# Nanobody substitutions against a Sphingomonas RNase H type-1 domain-containing protein

The target is an RNase H type-1 domain-containing protein from Sphingomonas.

Target sequence: MKVFFDGGCRPAGMEWAVVIAGRAQFGDDLGPGTSMAAEWLALLAAIRLADAQGIDDPLFLGDAAAVIQQATGKVRCPSACRPYFEALPRPGSSLRIRYLRRTQNLAGIALDARRL

Starting nanobody, numbered sequentially along the chain: AVQLQASGGGFVQPGGSLRLSCAASGFTFVLMNMGWFRQAPGKEREFVSYIRFLLGTTYYADSVKGRFTISRDNSKNTVYLQMNSLRAEDTATYYCAKGDVYSRLTSPSEVDYWGQGTQVTVSS

All structures and effects on binding are computed by a model rather than measured.

## Val30His/Leu31Met

Val30His/Leu31Met is predicted to bind far more weakly than the starting design, which remains the template. In CDR1, Val30 rests against target Leu41, and Leu31 against target Pro83 and Tyr84. The candidate has no reliable pose. Polar histidine may suit the leucine surface poorly, but its effect cannot be separated from that of methionine.

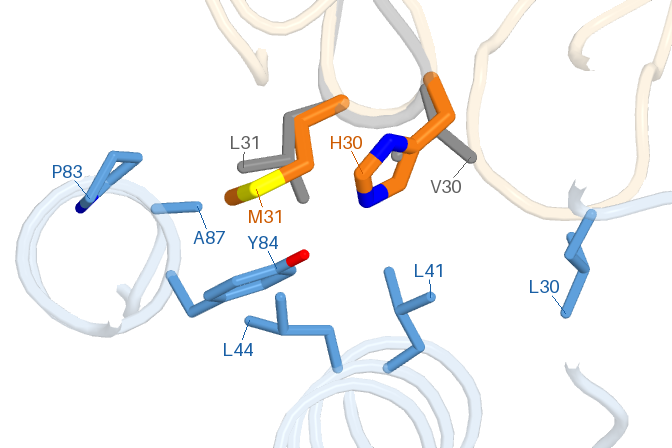
Val30His/Leu31Met laid onto the template's pose, with old side chains in gray, new ones in orange, and target residues including Leu41, Pro83 and Tyr84 in blue. These views use one predicted model apiece and draw its polar contacts as dashes; the discussion ignores those that don't recur across predictions.

## Arg52Glu

Arg52Glu, in CDR2, brings a large predicted gain and becomes the template. Arg52 sits close to target Arg48, pairing like charges, whereas Glu52 forms a salt bridge with it. Turning repulsion into attraction is the likely reason. Binder Tyr102 also gains a hydrogen bond to the backbone of target Ala87, and framework Asp73 no longer lies near the like charge of target Asp29.

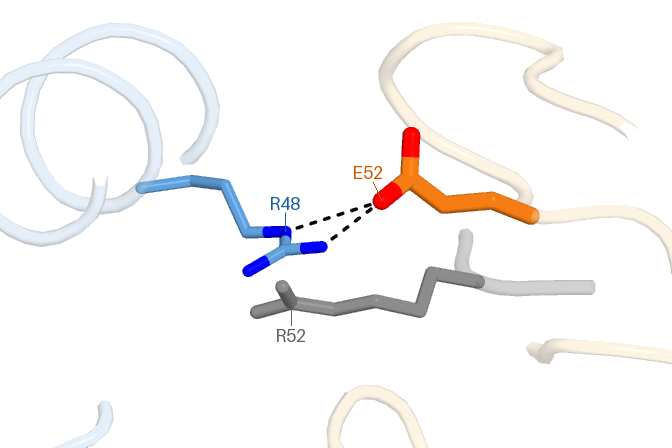
Arg52Glu beside target Arg48.

## Glu52Trp/Leu54Val

Predicted binding is much weaker with Glu52Trp/Leu54Val. In the template, Glu52 pairs with target Arg48, while its CDR2 neighbor Leu54 lies on Leu44, Ala45 and Arg48 of a target helix. The candidate cannot be placed with confidence. Losing the charge and shortening the hydrophobic side chain may both contribute.

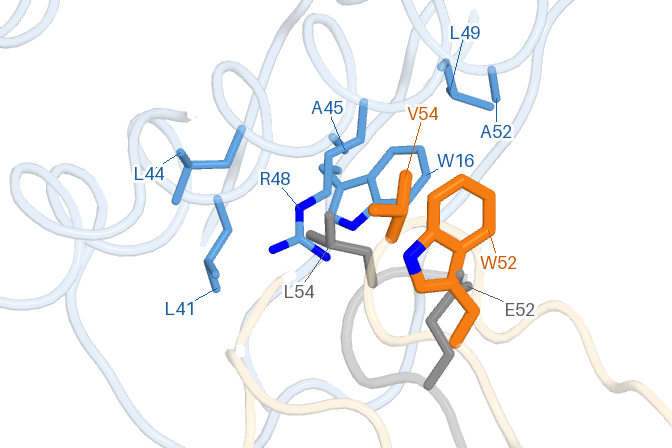
Glu52Trp/Leu54Val with target residues including Leu44, Ala45 and Arg48.

## Val30Trp

Val30Trp ranks far lower than the template. Binder Val30 fits against target Leu30 and Leu41, and no dependable pose emerges with tryptophan. Both side chains are hydrophobic, so the bulk of the indole ring is the more plausible problem.

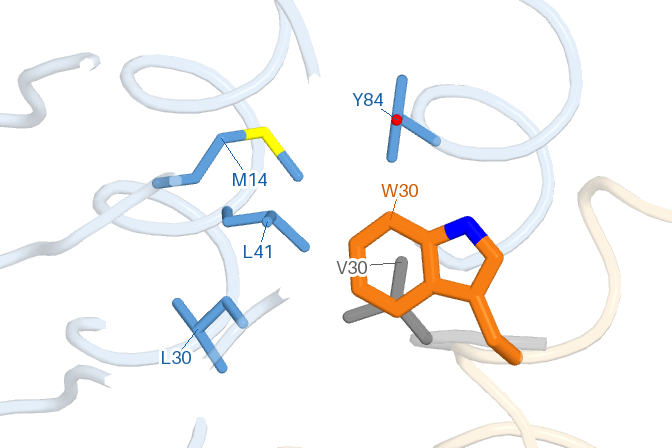
Val30Trp with target Met14, Leu30, Leu41 and Tyr84.

## Val30Ser/Leu54Val

The Val30Ser/Leu54Val pair is predicted to destabilize the complex severely. The template uses Val30 to cover target Leu30 and Leu41, and Leu54 to cover target Leu44, Ala45 and Arg48. The new contacts are uncertain, but both replacements offer less nonpolar surface, which may leave this patch poorly covered.

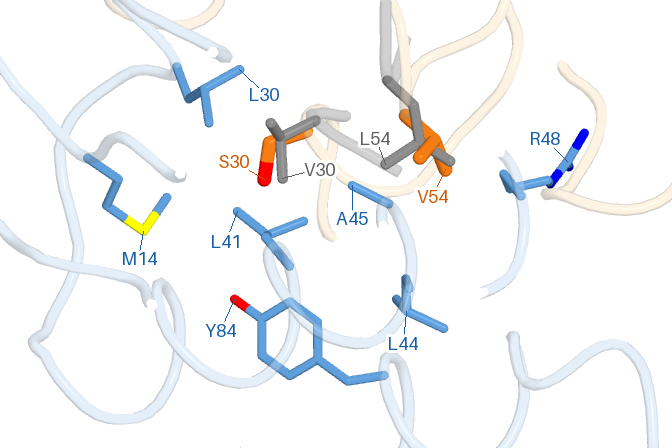
Val30Ser/Leu54Val with target residues including Leu30, Leu41, Leu44 and Ala45.

## Leu31Ile/Val101Pro

Leu31Ile/Val101Pro is predicted to bind more tightly, and both substitutions are carried forward. Ile31 meets target Pro83 and Tyr84 just as leucine does, and Pro101 in CDR3 keeps valine's contact with target Ala87. These unchanged partners do not explain the gain. A β-branched side chain and a proline ring both restrict backbone motion, so either might help hold its loop in shape.

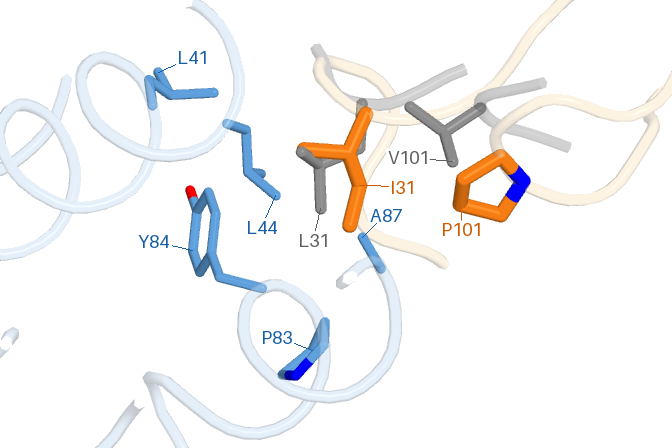
Leu31Ile/Val101Pro with target residues including Pro83, Tyr84 and Ala87.

## Glu52Tyr/Leu55Lys

A large predicted loss follows from Glu52Tyr/Leu55Lys. In this template Glu52 only grazes target Arg48, while Leu55, also in CDR2, nestles against target Trp16, Arg48 and Leu49. The candidate has no trustworthy pose. Lysine would bring a positive charge to a largely hydrophobic site beside an arginine, just as tyrosine removes a compensating negative charge.

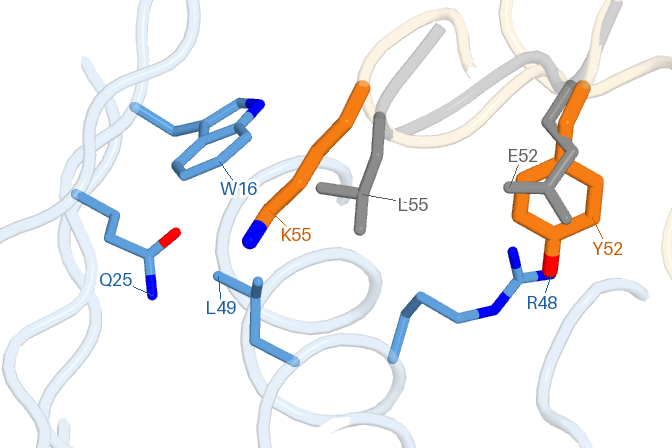
Glu52Tyr/Leu55Lys laid onto the template's pose, with target Trp16, Gln25, Arg48 and Leu49.

## Phe53Gly

Phe53Gly ranks higher and becomes the template. The CDR2 phenylalanine makes only marginal contact with target Arg48, and glycine has no lasting contact of its own. The packing shifts elsewhere: binder Leu55 picks up target Ala45, binder Leu54 leaves target Ala45 and Arg48, and CDR1 Thr28 reaches target Tyr84. Trading a little-used ring for a flexible backbone may let the loops settle better.

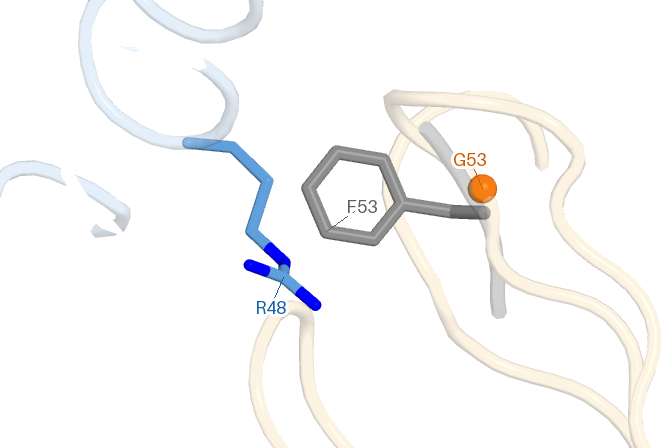
Phe53Gly with target Arg48.

## Val30Tyr/Glu52Arg

With Val30Tyr/Glu52Arg, the nanobody is predicted to bind much more weakly. It also adopts a different pose. Binder position 30 leaves target Leu30 and Leu41, and its tyrosine instead touches target Pro83 and hydrogen-bonds to target Glu86. The salt bridge to target Arg48 is gone, and binder Arg52 lies against target Leu30, hydrogen-bonding to its backbone. Added bulk and renewed charge repulsion could each disfavor the template's arrangement.

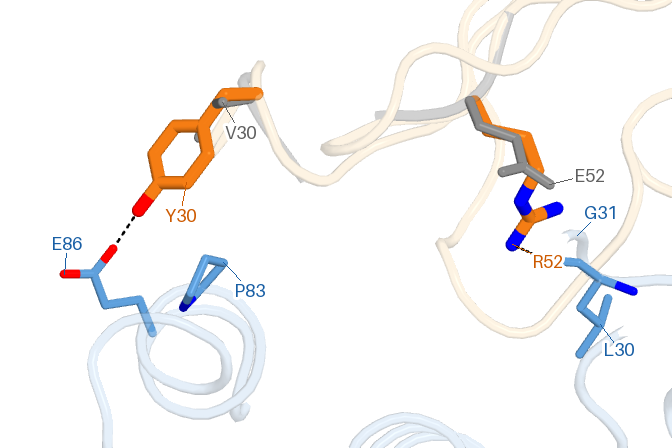
Val30Tyr/Glu52Arg with the old binder laid onto the new pose, showing target Leu30, Gly31, Pro83 and Glu86.

## Leu54Gly

Leu54Gly weakens predicted binding. The leucine sits on target Leu44, whereas glycine merely brushes target Leu30. The backbone of binder Pro101 gains a hydrogen bond to target Arg48, but this apparently does not make up for the lost hydrophobic packing.

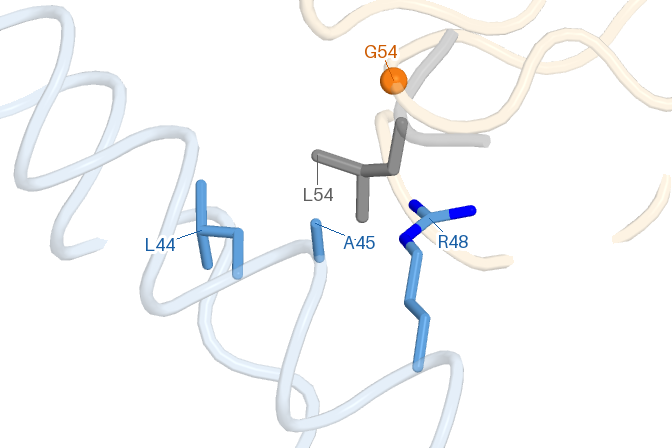
Leu54Gly with target Leu44, Ala45 and Arg48.

## Leu55Tyr

Leu55Tyr ranks far below the template. Tyrosine keeps leucine's contacts with target Trp16, Ala45, Arg48 and Leu49, and adds hydrogen bonds to the target backbone at Ala45 and Leu49. Binder Leu54 also reaches target Leu41. The contacts therefore do not account for the loss, though fitting a larger ring and burying its hydroxyl may be costly.

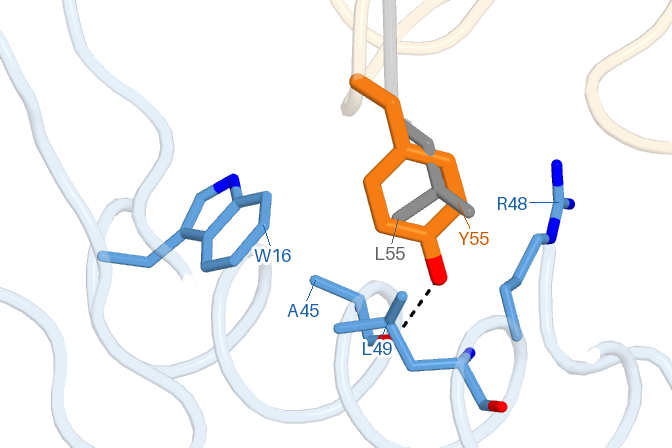
Leu55Tyr with target Trp16, Ala45, Arg48 and Leu49.

## Thr28Arg/Leu55Lys

Thr28Arg/Leu55Lys is predicted to destabilize the complex greatly. In the template, Thr28 lies on target Pro83 and Tyr84, and Leu55 on target Trp16, Ala45, Arg48 and Leu49. Both mostly nonpolar sites would receive a long, positive side chain, and the resulting pose is unreliable. Both candidates carrying Lys55 fare badly, which casts suspicion on it, although neither tests it alone.

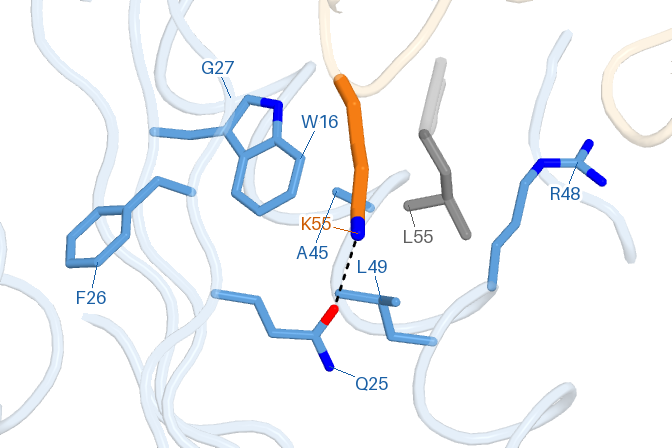
Leu55Lys with target residues including Trp16, Ala45, Arg48 and Leu49.

## Glu52Asp

Predicted binding is weaker with Glu52Asp. Aspartate retains the salt bridge to target Arg48, but binder Thr28 loses target Tyr84. Binder Leu54 gains contact with target Leu41, and the binder backbone at Leu54 and Pro101 forms hydrogen bonds to target Trp16 and Arg48, respectively. These mixed changes offer no clear cause. The shorter acid may need a less favorable loop position to reach its partner.

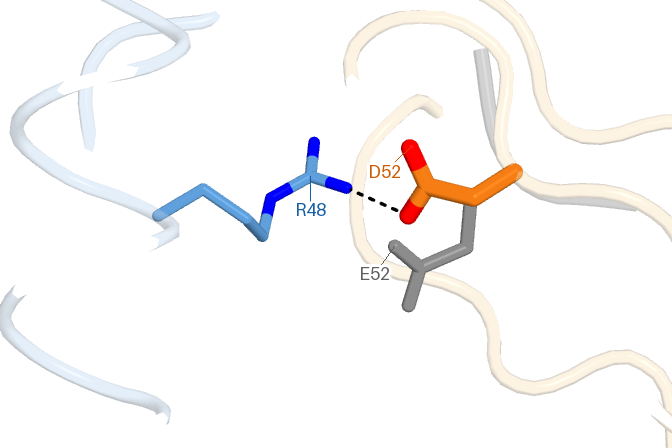
Glu52Asp beside target Arg48.

## Thr28His/Leu55Met

Thr28His/Leu55Met gives a predicted loss. His28 keeps threonine's contacts with target Pro83 and Tyr84 and adds a hydrogen bond to the latter, while Met55 keeps all of leucine's partners. Target Leu41 now meets binder Leu54 in place of Val30. The contacts leave the loss unexplained, and either substitution could be responsible.

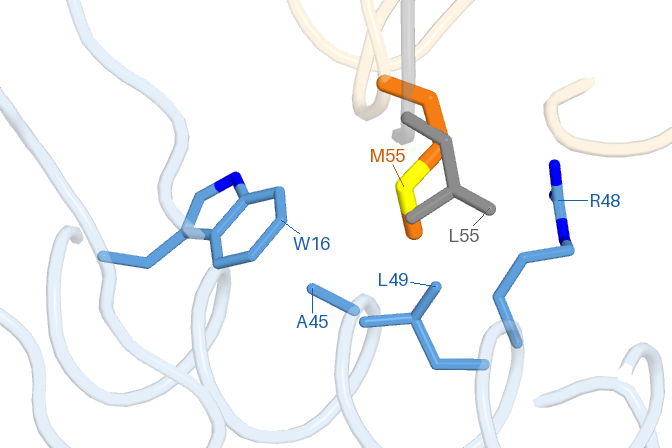
Leu55Met with target Trp16, Ala45, Arg48 and Leu49.

## Met32Ala/Glu110Asp

Met32Ala/Glu110Asp is predicted to stabilize the complex and becomes the template. Neither position 32 in CDR1 nor position 110 in CDR3 touches the target consistently, before or after. However, binder Tyr102 gains packing against target Leu44 and Ile47, plus a hydrogen bond to the Leu44 backbone. Meanwhile, binder Thr28 and Ile31 lose target Pro83, and binder Pro101 loses target Ala87. The benefit seems indirect, perhaps through reseating CDR3, and cannot be assigned to either substitution.

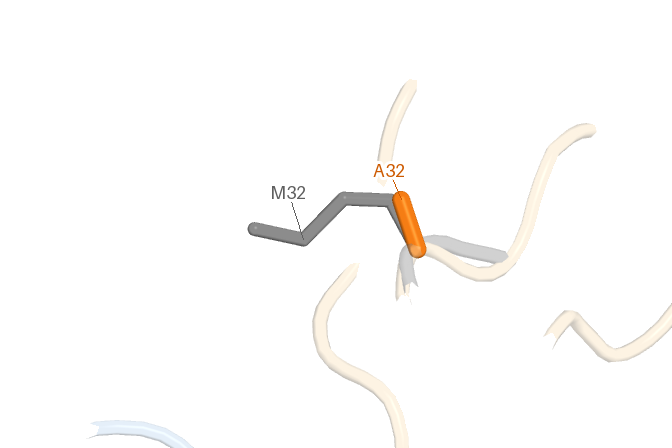
Met32Ala, with no target residue near enough to be drawn.

## Leu54Val

On its own, Leu54Val is predicted to bind more weakly. Valine keeps the contact with target Leu44 and adds target Ala45, while binder Ile31 and Pro101 regain target Pro83 and Ala87, respectively. No lost contact explains the result. Taken with Leu54Gly, it suggests that leucine's longer reach fits this helix surface better.

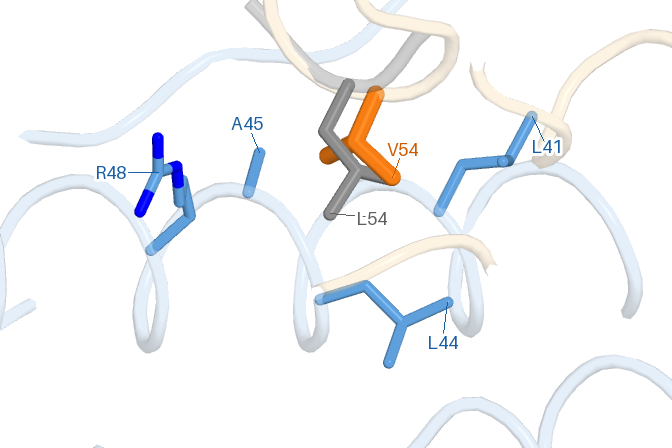
Leu54Val with target Leu41, Leu44, Ala45 and Arg48.

## Tyr102Arg

The Tyr102Arg candidate ranks lower. The CDR3 tyrosine spans target Leu44, Ile47, Arg48, Ala87 and Pro89 and hydrogen-bonds to the Leu44 backbone. Of these, arginine keeps only Ala87 and Pro89, and the salt bridge from binder Glu52 to target Arg48 also disappears. Extra packing by binder Ile31 and Leu54 seems too little to offset these losses.

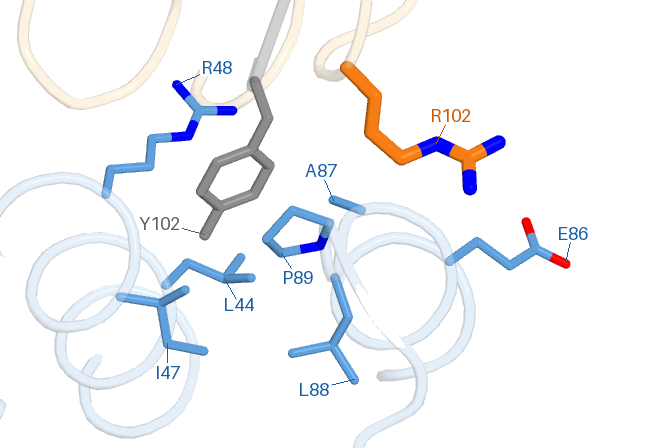
Tyr102Arg with target residues including Leu44, Ile47, Arg48, Ala87 and Pro89.

## Ile31Leu

Ile31Leu leaves predicted binding about the same, so the template keeps isoleucine. Ile31 touches target Tyr84, while leucine also reaches target Pro83 and Ala87, and the backbone of binder Leu54 gains a hydrogen bond to target Trp16. Either isomer appears to serve. This hints that proline mattered more in Leu31Ile/Val101Pro, though the surrounding sequence has since changed.

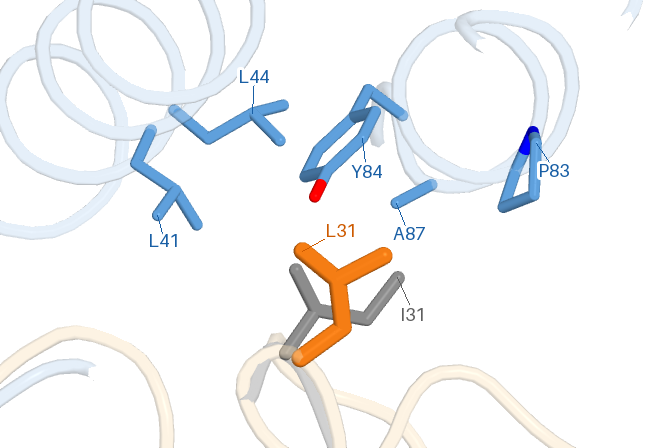
Ile31Leu with target residues including Pro83, Tyr84 and Ala87.

## Leu31Ile/Met32Ala/Arg52Glu/Phe53Gly/Val101Pro/Glu110Asp

The best design overall combines these six substitutions. It ranks far higher than the starting nanobody, and its interface is predicted with confidence.

Final sequence: AVQLQASGGGFVQPGGSLRLSCAASGFTFVIANMGWFRQAPGKEREFVSYIEGLLGTTYYADSVKGRFTISRDNSKNTVYLQMNSLRAEDTATYYCAKGDPYSRLTSPSDVDYWGQGTQVTVSS

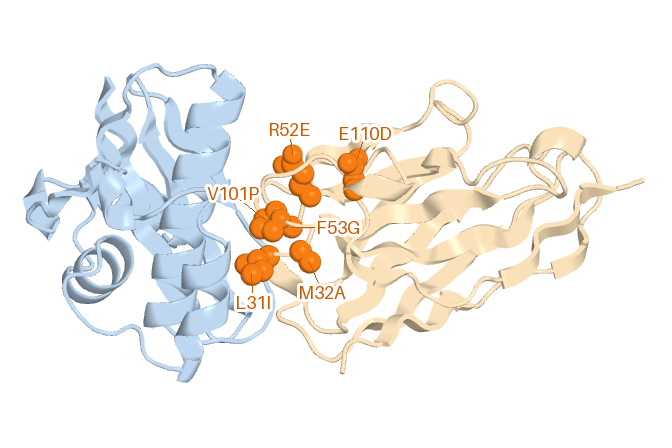
The whole final complex, with the target in pale blue, the binder in pale orange and side chains that differ from the start as orange spheres.

## What the predictions favor

The predictions favor a binder that covers the hydrophobic face of the target helix around Leu41 to Leu49 and offers a negative charge to its Arg48. Glutamate at binder position 52 does this better than aspartate and far better than arginine. Binder Tyr59 also hydrogen-bonds to target Arg48, and framework Asn74 contacts target Asp29 and Leu30, though neither binder position is varied here.

Among the side chains tried, the preferred packing comes from a compact valine at binder position 30, leucines at 54 and 55, and a tyrosine at 102 that links the helix to target Ala87 and Pro89. Binder Thr28 and either isoleucine or leucine at 31 cover target Tyr84. Glycine is favored over phenylalanine at binder position 53, while Pro101, Ala32 and Asp110 have support only as members of pairs.

The predictions argue against bulky aromatics at binder positions 30 and 55, shorter side chains at 54, and positive charge at 52, 102 and probably 55. Added contacts alone are a poor guide on this surface, since several candidates gain hydrogen bonds or packing and still rank lower.